An exposed β-strand poses an awkward chemical problem. Its backbone offers hydrogen bonds to any strand that lines up alongside, but a binder must also accommodate the charged and greasy side chains around it. The site here, a strand and a neighboring helix, belongs to ribosomal RNA small subunit methyltransferase G from Acidiphilium cryptum.

Target sequence: MSGGGGASAGDVSRETRERIEALVSRETLSRLEAFAALILRWTARINLVSRKDAAPAEIWNRHILDSLQMLPLVPQGAFRAADLGSGGGLPGLVLAIARPEIGFTLIESDRRKAAFLQTAIAELKLNATVLPVRIEQARLEPSPLVTARALAALPVLFGYAAPLLAPGGVCLFLKGRGADAELTAAAEGWQMRAERFPSQTDAGAAILRISELRRAA

Starting minibinder, 85 residues: MRRELLRRLRRRNARVDLRGASEEDKREIERNYAPEVEDAVEYAEENLEPGEEWAIIVSRKGRRLEVRIRRSPDGSELEVEISLR

Predicted complex (target, then binder):
Amino acid sequence: MSGGGGASAGDVSRETRERIEALVSRETLSRLEAFAALILRWTARINLVSRKDAAPAEIWNRHILDSLQMLPLVPQGAFRAADLGSGGGLPGLVLAIARPEIGFTLIESDRRKAAFLQTAIAELKLNATVLPVRIEQARLEPSPLVTARALAALPVLFGYAAPLLAPGGVCLFLKGRGADAELTAAAEGWQMRAERFPSQTDAGAAILRISELRRAA
Amino acid sequence: MRRELLRRLRRRNARVDLRGASEEDKREIERNYAPEVEDAVEYAEENLEPGEEWAIIVSRKGRRLEVRIRRSPDGSELEVEISLR
Repeated sequence: MSGGGGASAGDVSRETRERIEALVSRETLSRLEAFAALILRWTARINLVSRKDAAPAEIWNRHILDSLQMLPLVPQGAFRAADLGSGGGLPGLVLAIARPEIGFTLIESDRRKAAFLQTAIAELKLNATVLPVRIEQARLEPSPLVTARALAALPVLFGYAAPLLAPGGVCLFLKGRGADAELTAAAEGWQMRAERFPSQTDAGAAILRISELRRAA
Repeated sequence: MRRELLRRLRRRNARVDLRGASEEDKREIERNYAPEVEDAVEYAEENLEPGEEWAIIVSRKGRRLEVRIRRSPDGSELEVEISLR
């Protein structure tokens, strides 16, 4: 009780635990617990999550499960992916843990957050690397998958993602309640095919899967 | 929407709402977006549980097609809302 791991999925509601267990194996869950514990240890010093979220239940509900809901939408197979403005590794490291055959590049310019990401990669032996630069300066091989959470409005986010995408590549973005308005704004400068899936963790929020992304002429 | 696309969608138990679309927009949907609408309905037919909602948005050449689909709460039909802007 007093000496237990403070980031166990067993410390959350039955509903949340069932959602997690439906998405990942027990081995993956164990690695996610280690990751959650890392977030809790580091966030006191470098604000990986807001102070109100710096508790086990909030890390699982508002961050880990929020990232995990993308998992069924991730393309099958082994490939490279880029995660934009990775922060505390959300969604990039969560997906790397769940899909170890995907090689993630985590783009994060904040030195302290990049150091956290490097530590997590080393401790959990993840198939990932950190690129500690601003997104505009990132130079990497074209990626079949680009991910992001709440980094910027879609017109800006598309500007970041489009140069990084491989032919036929897709974006998976976690967006808040403003996703529809942002899609309308993005249509001014961008052609795309967007699928909108309701968020299972935040009513009104959405997961966007974007394909065929290119600038309008 | 034009008569032929609507007939094909009815065969998939899709109830289609084009409320607000001009006759010109309906013709454009049939002529230029029928494959996207049909693909969306096929995906929804195979993948949506009762009460679930999903949408596809296609932005091309300054126009924005949105196909919003929900499987009815009893599971018996797909409720399809199409707009073109």

The binder's second strand pairs with the target's strand through backbone hydrogen bonds, from Ala55, Ile57 and Ser59 to target Arg196, Ala194 and Met192, respectively. Each mutant is compared with the parent, meaning the best design so far. All structures and binding changes described here are a computational model's predictions, not experimental observations.

## Positions 43 and 57

The mutant combining p.Tyr43Leu and p.Ile57Trp is predicted to bind far more weakly. In the parent, Tyr43 on the second helix grazes target Phe197, while Ile57 sits in the middle of the paired strand. The mutant cannot be placed reliably on the target. Tryptophan may be too bulky here, but the effects of the two edits cannot be separated.

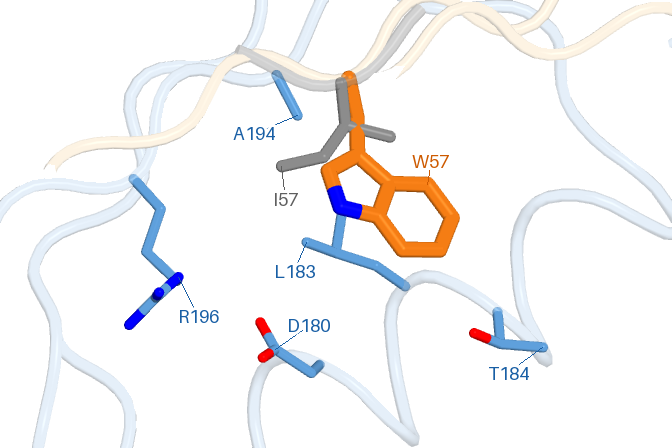
The p.Ile57Trp edit, with the old side chain in gray, the new one in orange, and target Asp180, Leu183, Thr184, Ala194 and Arg196 in blue. Dashes in these pictures mark polar contacts in a single prediction; the discussion ignores those that don't recur across predictions.

## Position 55

With p.Ala55His, predicted affinity decreases sharply. The parent's Ala55 both pairs with the backbone of target Arg196 and rests against that residue. The mutant yields no trustworthy complex, so it is only an inference that an imidazole ring fits poorly where a methyl group sat.

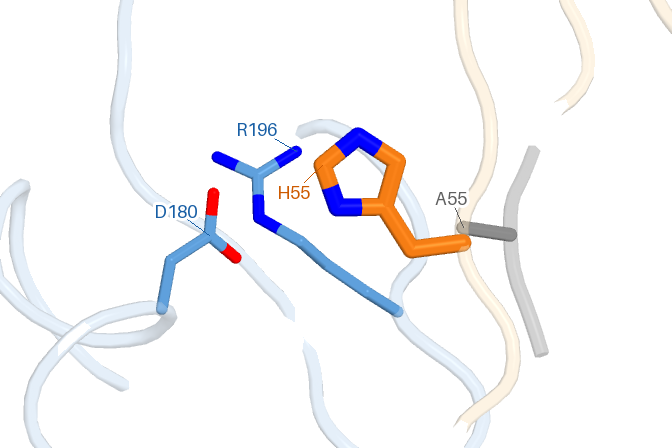
The p.Ala55His edit beside target Asp180 and Arg196.

## Proline at 57

The edit p.Ile57Pro is strongly disfavored by the calculation. Binder Ile57 hydrogen-bonds to target Ala194 through its backbone, whereas proline lacks an amide hydrogen and tends to distort strands. Disrupted pairing is plausible, though there is no dependable bound structure to check.

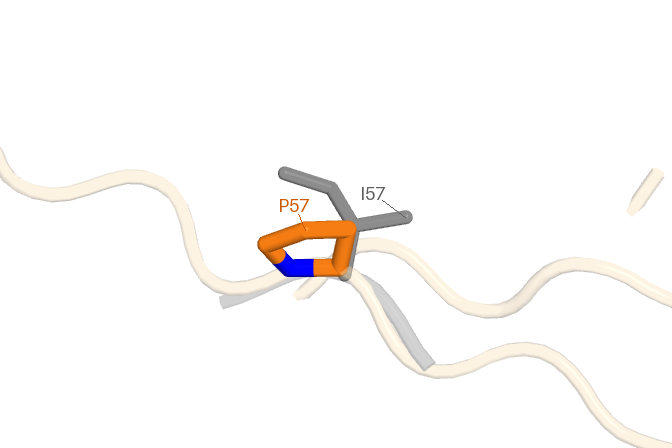
The p.Ile57Pro edit, with the old binder overlaid on the new pose and no target residue near enough to draw.

## Position 66

On the binder's third strand, p.Glu66Gly leaves predicted affinity about the same. Glycine gives up the salt bridge to target Arg196 and makes no lasting contact, while binder Arg64 gains a hydrogen bond to target Thr184. The bridge appears dispensable or easily offset. The parent keeps Glu66.

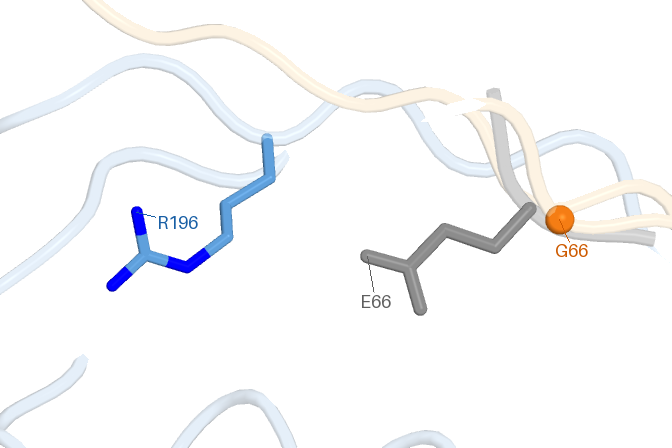
The p.Glu66Gly edit beside target Arg196.

## Positions 53 and 60

Together, p.Glu53Gln and p.Arg60Leu are predicted to diminish binding. At one end of the binder's pairing strand, Gln53 only brushes target Arg196 and Pro198, as glutamate did. At the other, Leu60 sits more closely against target Gln191. Binder Trp54 gains contact with target Arg196, while binder Glu66 loses its salt bridge. These mixed changes do not explain the decline.

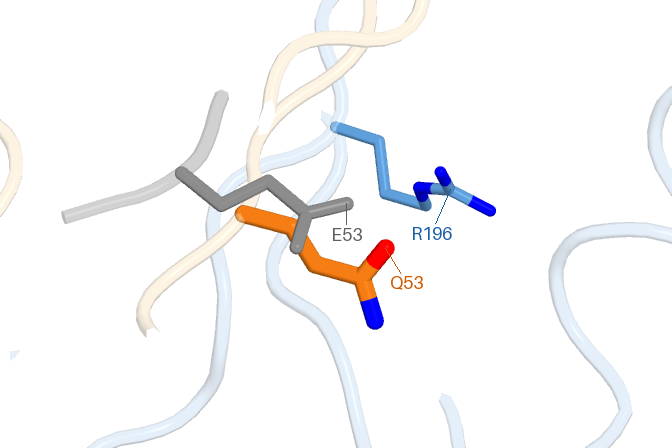
The p.Glu53Gln edit near target Arg196.

## Position 64

The p.Arg64Ile mutant is predicted to bind more tightly. From the binder's third strand, arginine only skims the target helix, whereas isoleucine settles against its Thr184 and Ala187. A compact hydrocarbon probably suits their methyl groups better than a long, charged side chain does. Hydrogen bonds also appear from binder Trp54 to target Glu195 and from binder Arg85 to target Thr184. This mutant becomes the parent.

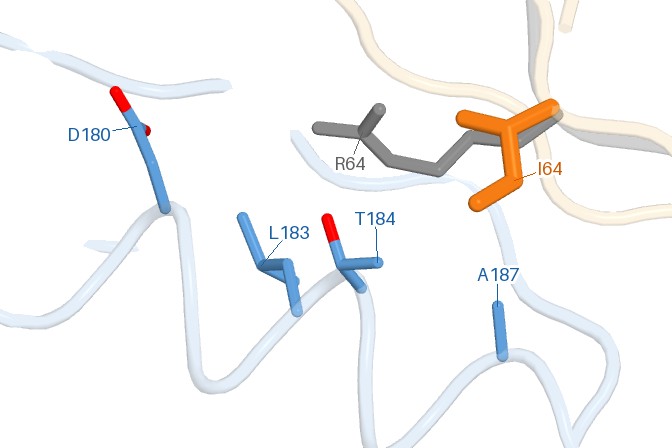
The p.Arg64Ile edit with target Asp180, Leu183, Thr184 and Ala187.

## Positions 56 and 57

With p.Ile56Asp and p.Ile57Tyr, predicted affinity increases greatly. Binder Asp56 replaces nonpolar contact with target Arg193 by a salt bridge. Binder Tyr57 keeps the backbone bond to target Ala194 and the contact with Leu183, and adds a hydrogen bond to Asp180. Nearby, binder Ile64 now reaches target Leu183. Both edits make chemical sense, but this comparison cannot divide the credit. Both are carried forward.

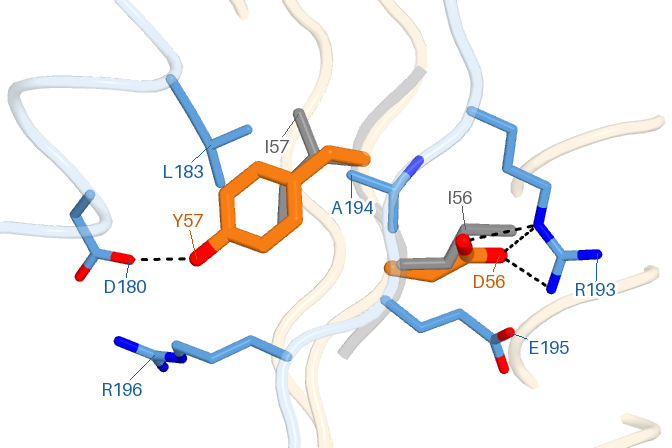
The p.Ile56Asp and p.Ile57Tyr edits with target residues including Asp180, Leu183 and Arg193.

## Positions 55 and 56

Combining p.Ala55Tyr with p.Asp56Gly is predicted to diminish binding severely. Binder Tyr55 keeps its backbone pairing and reaches target Asp180, but binder Tyr57 loses its hydrogen bond there. Binder Gly56 gives up the bridge to target Arg193, and Trp54 loses its bond to target Glu195 and contact with Phe197. Crowding by tyrosine, a strand loosened by glycine, or both could be responsible.

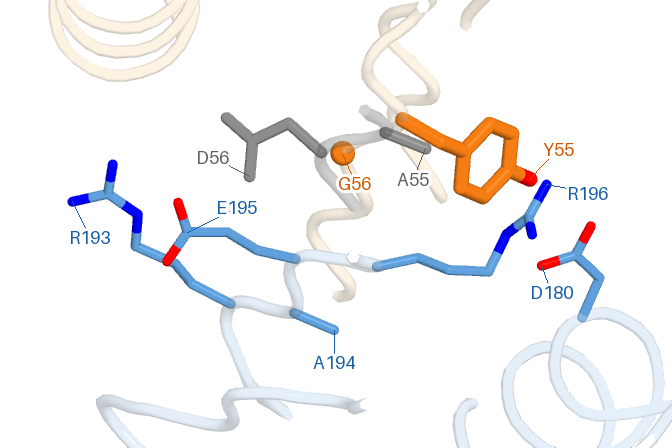
The p.Ala55Tyr and p.Asp56Gly edits with target Asp180 and Arg193 through Arg196.

## Leucine at 56

The edit p.Asp56Leu is predicted to boost binding. Leucine gives up the salt bridge and lies against target Arg193 instead, while binder Tyr57 gains contact with target Arg196. Arginine has a hydrocarbon stem beneath its charged tip, and covering it may be worth more than an exposed ion pair that competes with water. Leu56 joins the parent.

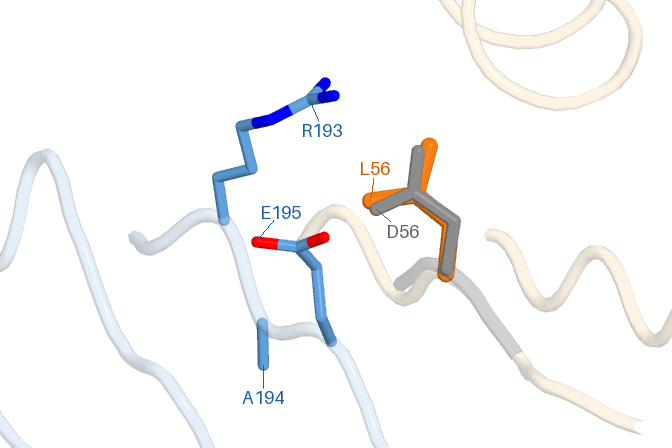
The p.Asp56Leu edit with target Arg193, Ala194 and Glu195.

## Position 59

The calculation is essentially indifferent to p.Ser59Ile. Isoleucine keeps the backbone pairing with target Met192 and reaches Leu183, but lacks the hydroxyl that bonds to the backbone of target Trp190. Binder Ile64 also loses touch with Leu183. The trade looks even, and Ser59 stays.

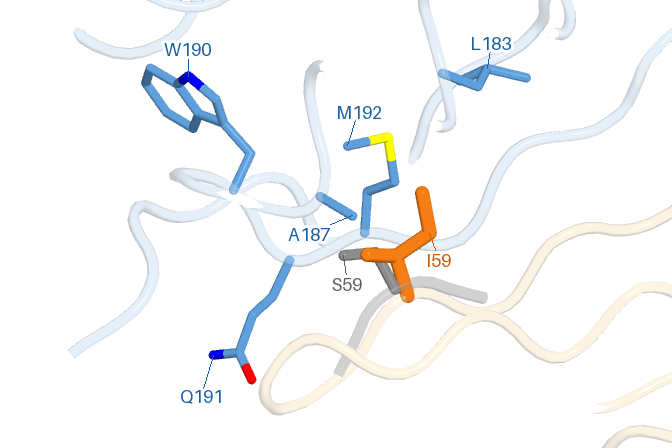
The p.Ser59Ile edit with target Leu183, Ala187 and Trp190 through Met192.

## Positions 58 and 60

The mutant carrying p.Val58Tyr and p.Arg60Ser is predicted to bind slightly more weakly. Where valine hardly reaches target Met192, Tyr58 leans on target Arg193. Serine, like arginine before it, has only marginal contact with target Gln191. The small cost may arise elsewhere, since binder Trp54 loses its hydrogen bond to target Glu195 and binder Tyr57 its contact with target Arg196.

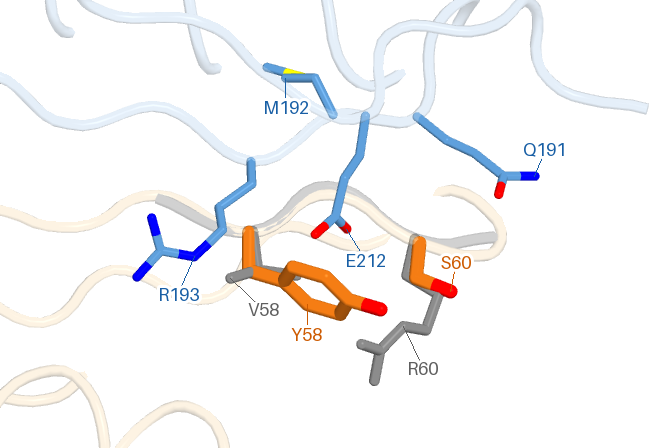
The p.Val58Tyr and p.Arg60Ser edits with target Gln191, Met192, Arg193 and Glu212.

## Positions 53 and 54

Pairing p.Glu53Pro with p.Trp54Tyr makes little difference to predicted affinity. Proline, lying outside the paired stretch, fits against target Pro198 more closely than glutamate does. Tyrosine reproduces tryptophan's contacts with target Glu195 and Phe197. Neither edit is kept.

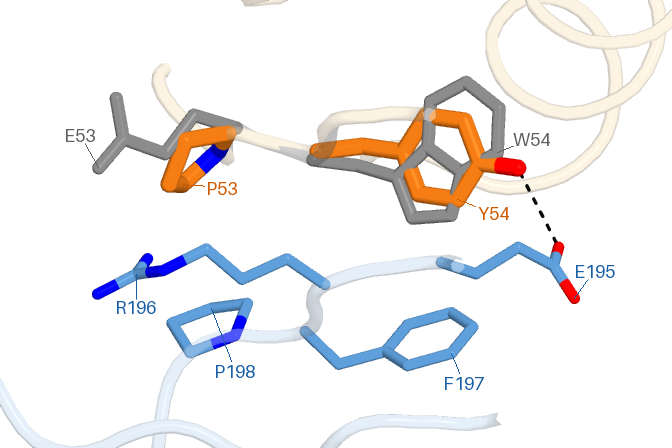
The p.Glu53Pro and p.Trp54Tyr edits with target Glu195 through Pro198.

## Position 54

On its own, p.Trp54Tyr is predicted to leave binding roughly unchanged. Either ring lies against target Glu195 and Phe197 and hydrogen-bonds to the glutamate. An aromatic side chain with a hydrogen-bond donor seems to be enough here. The parent retains Trp54.

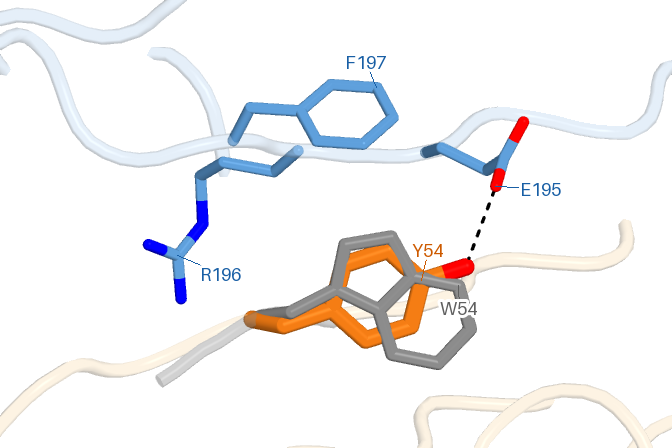
The p.Trp54Tyr edit with target Glu195, Arg196 and Phe197.

## Positions 36 and 59

With p.Glu36Asp and p.Ser59Ile, predicted affinity holds about level. On the binder's second helix, Asp36 forms a salt bridge to target Arg193, where glutamate had no stable contact. Binder Ile59 again exchanges the bond to target Trp190 for contact with Leu183. The added ion pair brings no evident net benefit, and the parent stands.

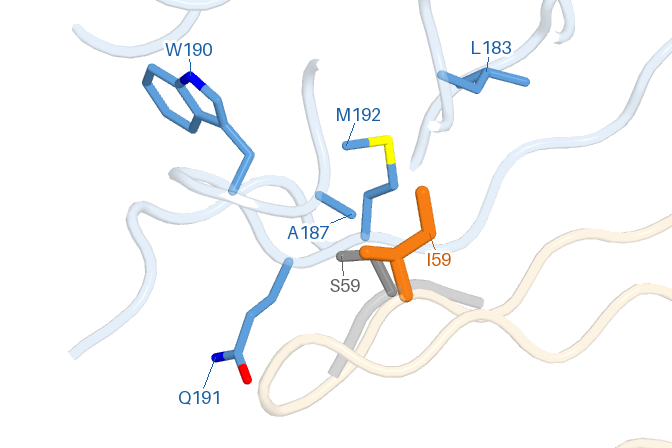
The p.Ser59Ile edit among target Leu183, Ala187, Trp190, Gln191 and Met192.

## Isoleucine at 57

The p.Tyr57Ile mutant is predicted to bind about as tightly as the parent. Isoleucine preserves the backbone bond to target Ala194 and the contacts with Leu183 and Arg196. The hydrogen bond to target Asp180 disappears, while binder Glu66 regains its bridge to target Arg196. Tyr57 stays, although its hydroxyl appears optional in this background.

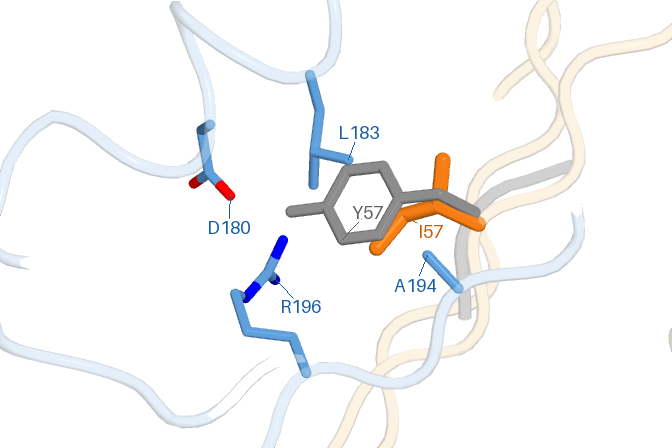
The p.Tyr57Ile edit with target Asp180, Leu183, Ala194 and Arg196.

## Isoleucine at 56

The edit p.Leu56Ile is disfavored by the calculation. Leucine rests against target Arg193, whereas its isomer makes only glancing contact with Arg193, Ala194 and Glu195. The two are similarly greasy, so shape probably matters: leucine branches farther from the backbone and may cover the arginine better.

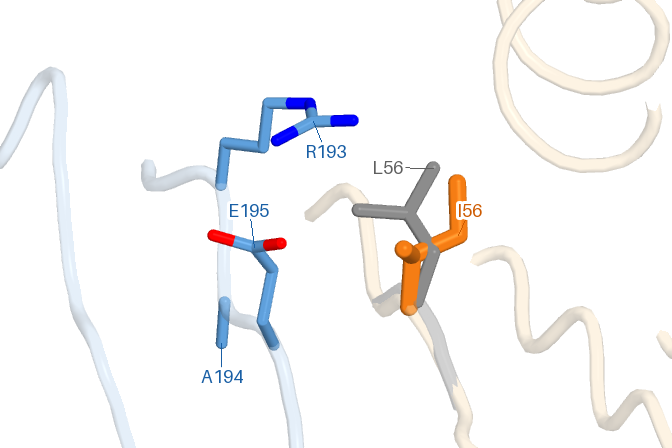
The p.Leu56Ile edit with target Arg193, Ala194 and Glu195.

## Glutamate at 57

With p.Tyr57Glu, predicted affinity decreases steeply. Glutamate keeps the backbone pairing and forms a salt bridge with target Arg196, but it places a negative charge near target Asp180. Both this residue and binder Ile64 lose contact with target Leu183. Repulsion and lost nonpolar contact likely outweigh the new bridge.

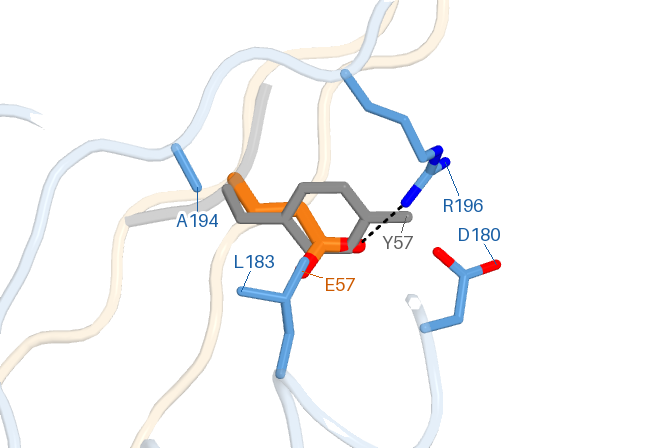
The p.Tyr57Glu edit with target Asp180, Leu183, Ala194 and Arg196.

## What the predictions favor

The best design of the series carries p.Ile56Leu, p.Ile57Tyr and p.Arg64Ile, and is predicted to bind far more tightly than the start.

Final sequence: MRRELLRRLRRRNARVDLRGASEEDKREIERNYAPEVEDAVEYAEENLEPGEEWALYVSRKGRILEVRIRRSPDGSELEVEISLR

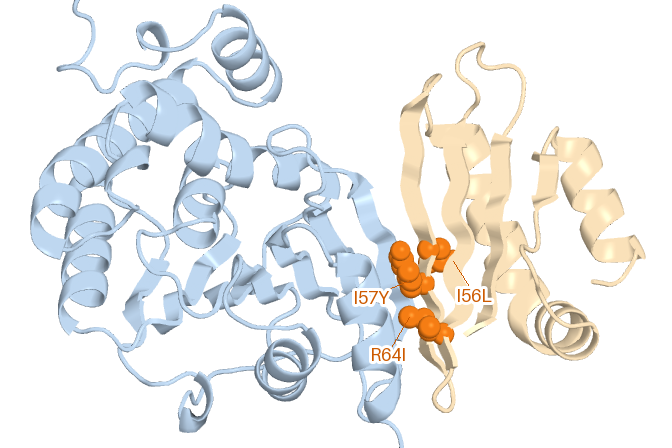
The final complex, with the target in pale blue, the binder in pale orange and side chains that differ from the start as orange spheres.

The predictions favor a regular strand, paired with the target through the backbone at binder positions 55, 57 and 59 and supported by well-fitted nonpolar side chains. The clearest preferences are leucine at 56, against target Arg193, and isoleucine at 64, against the target helix at Leu183, Thr184 and Ala187. Binder position 57 takes tyrosine or isoleucine to cover target Leu183, and position 54 takes tryptophan or tyrosine against target Glu195 and Phe197. Serine and isoleucine serve about equally at 59, while 55 seems best kept small.

The calculation disfavors proline or glutamate at binder position 57 and histidine at 55. Tryptophan at 57, tyrosine at 55 and glycine at 56 are suspect too, though each appears only alongside another edit. Salt bridges to the target's arginines are an unreliable route to higher predicted affinity, especially when they come at the expense of close nonpolar contact.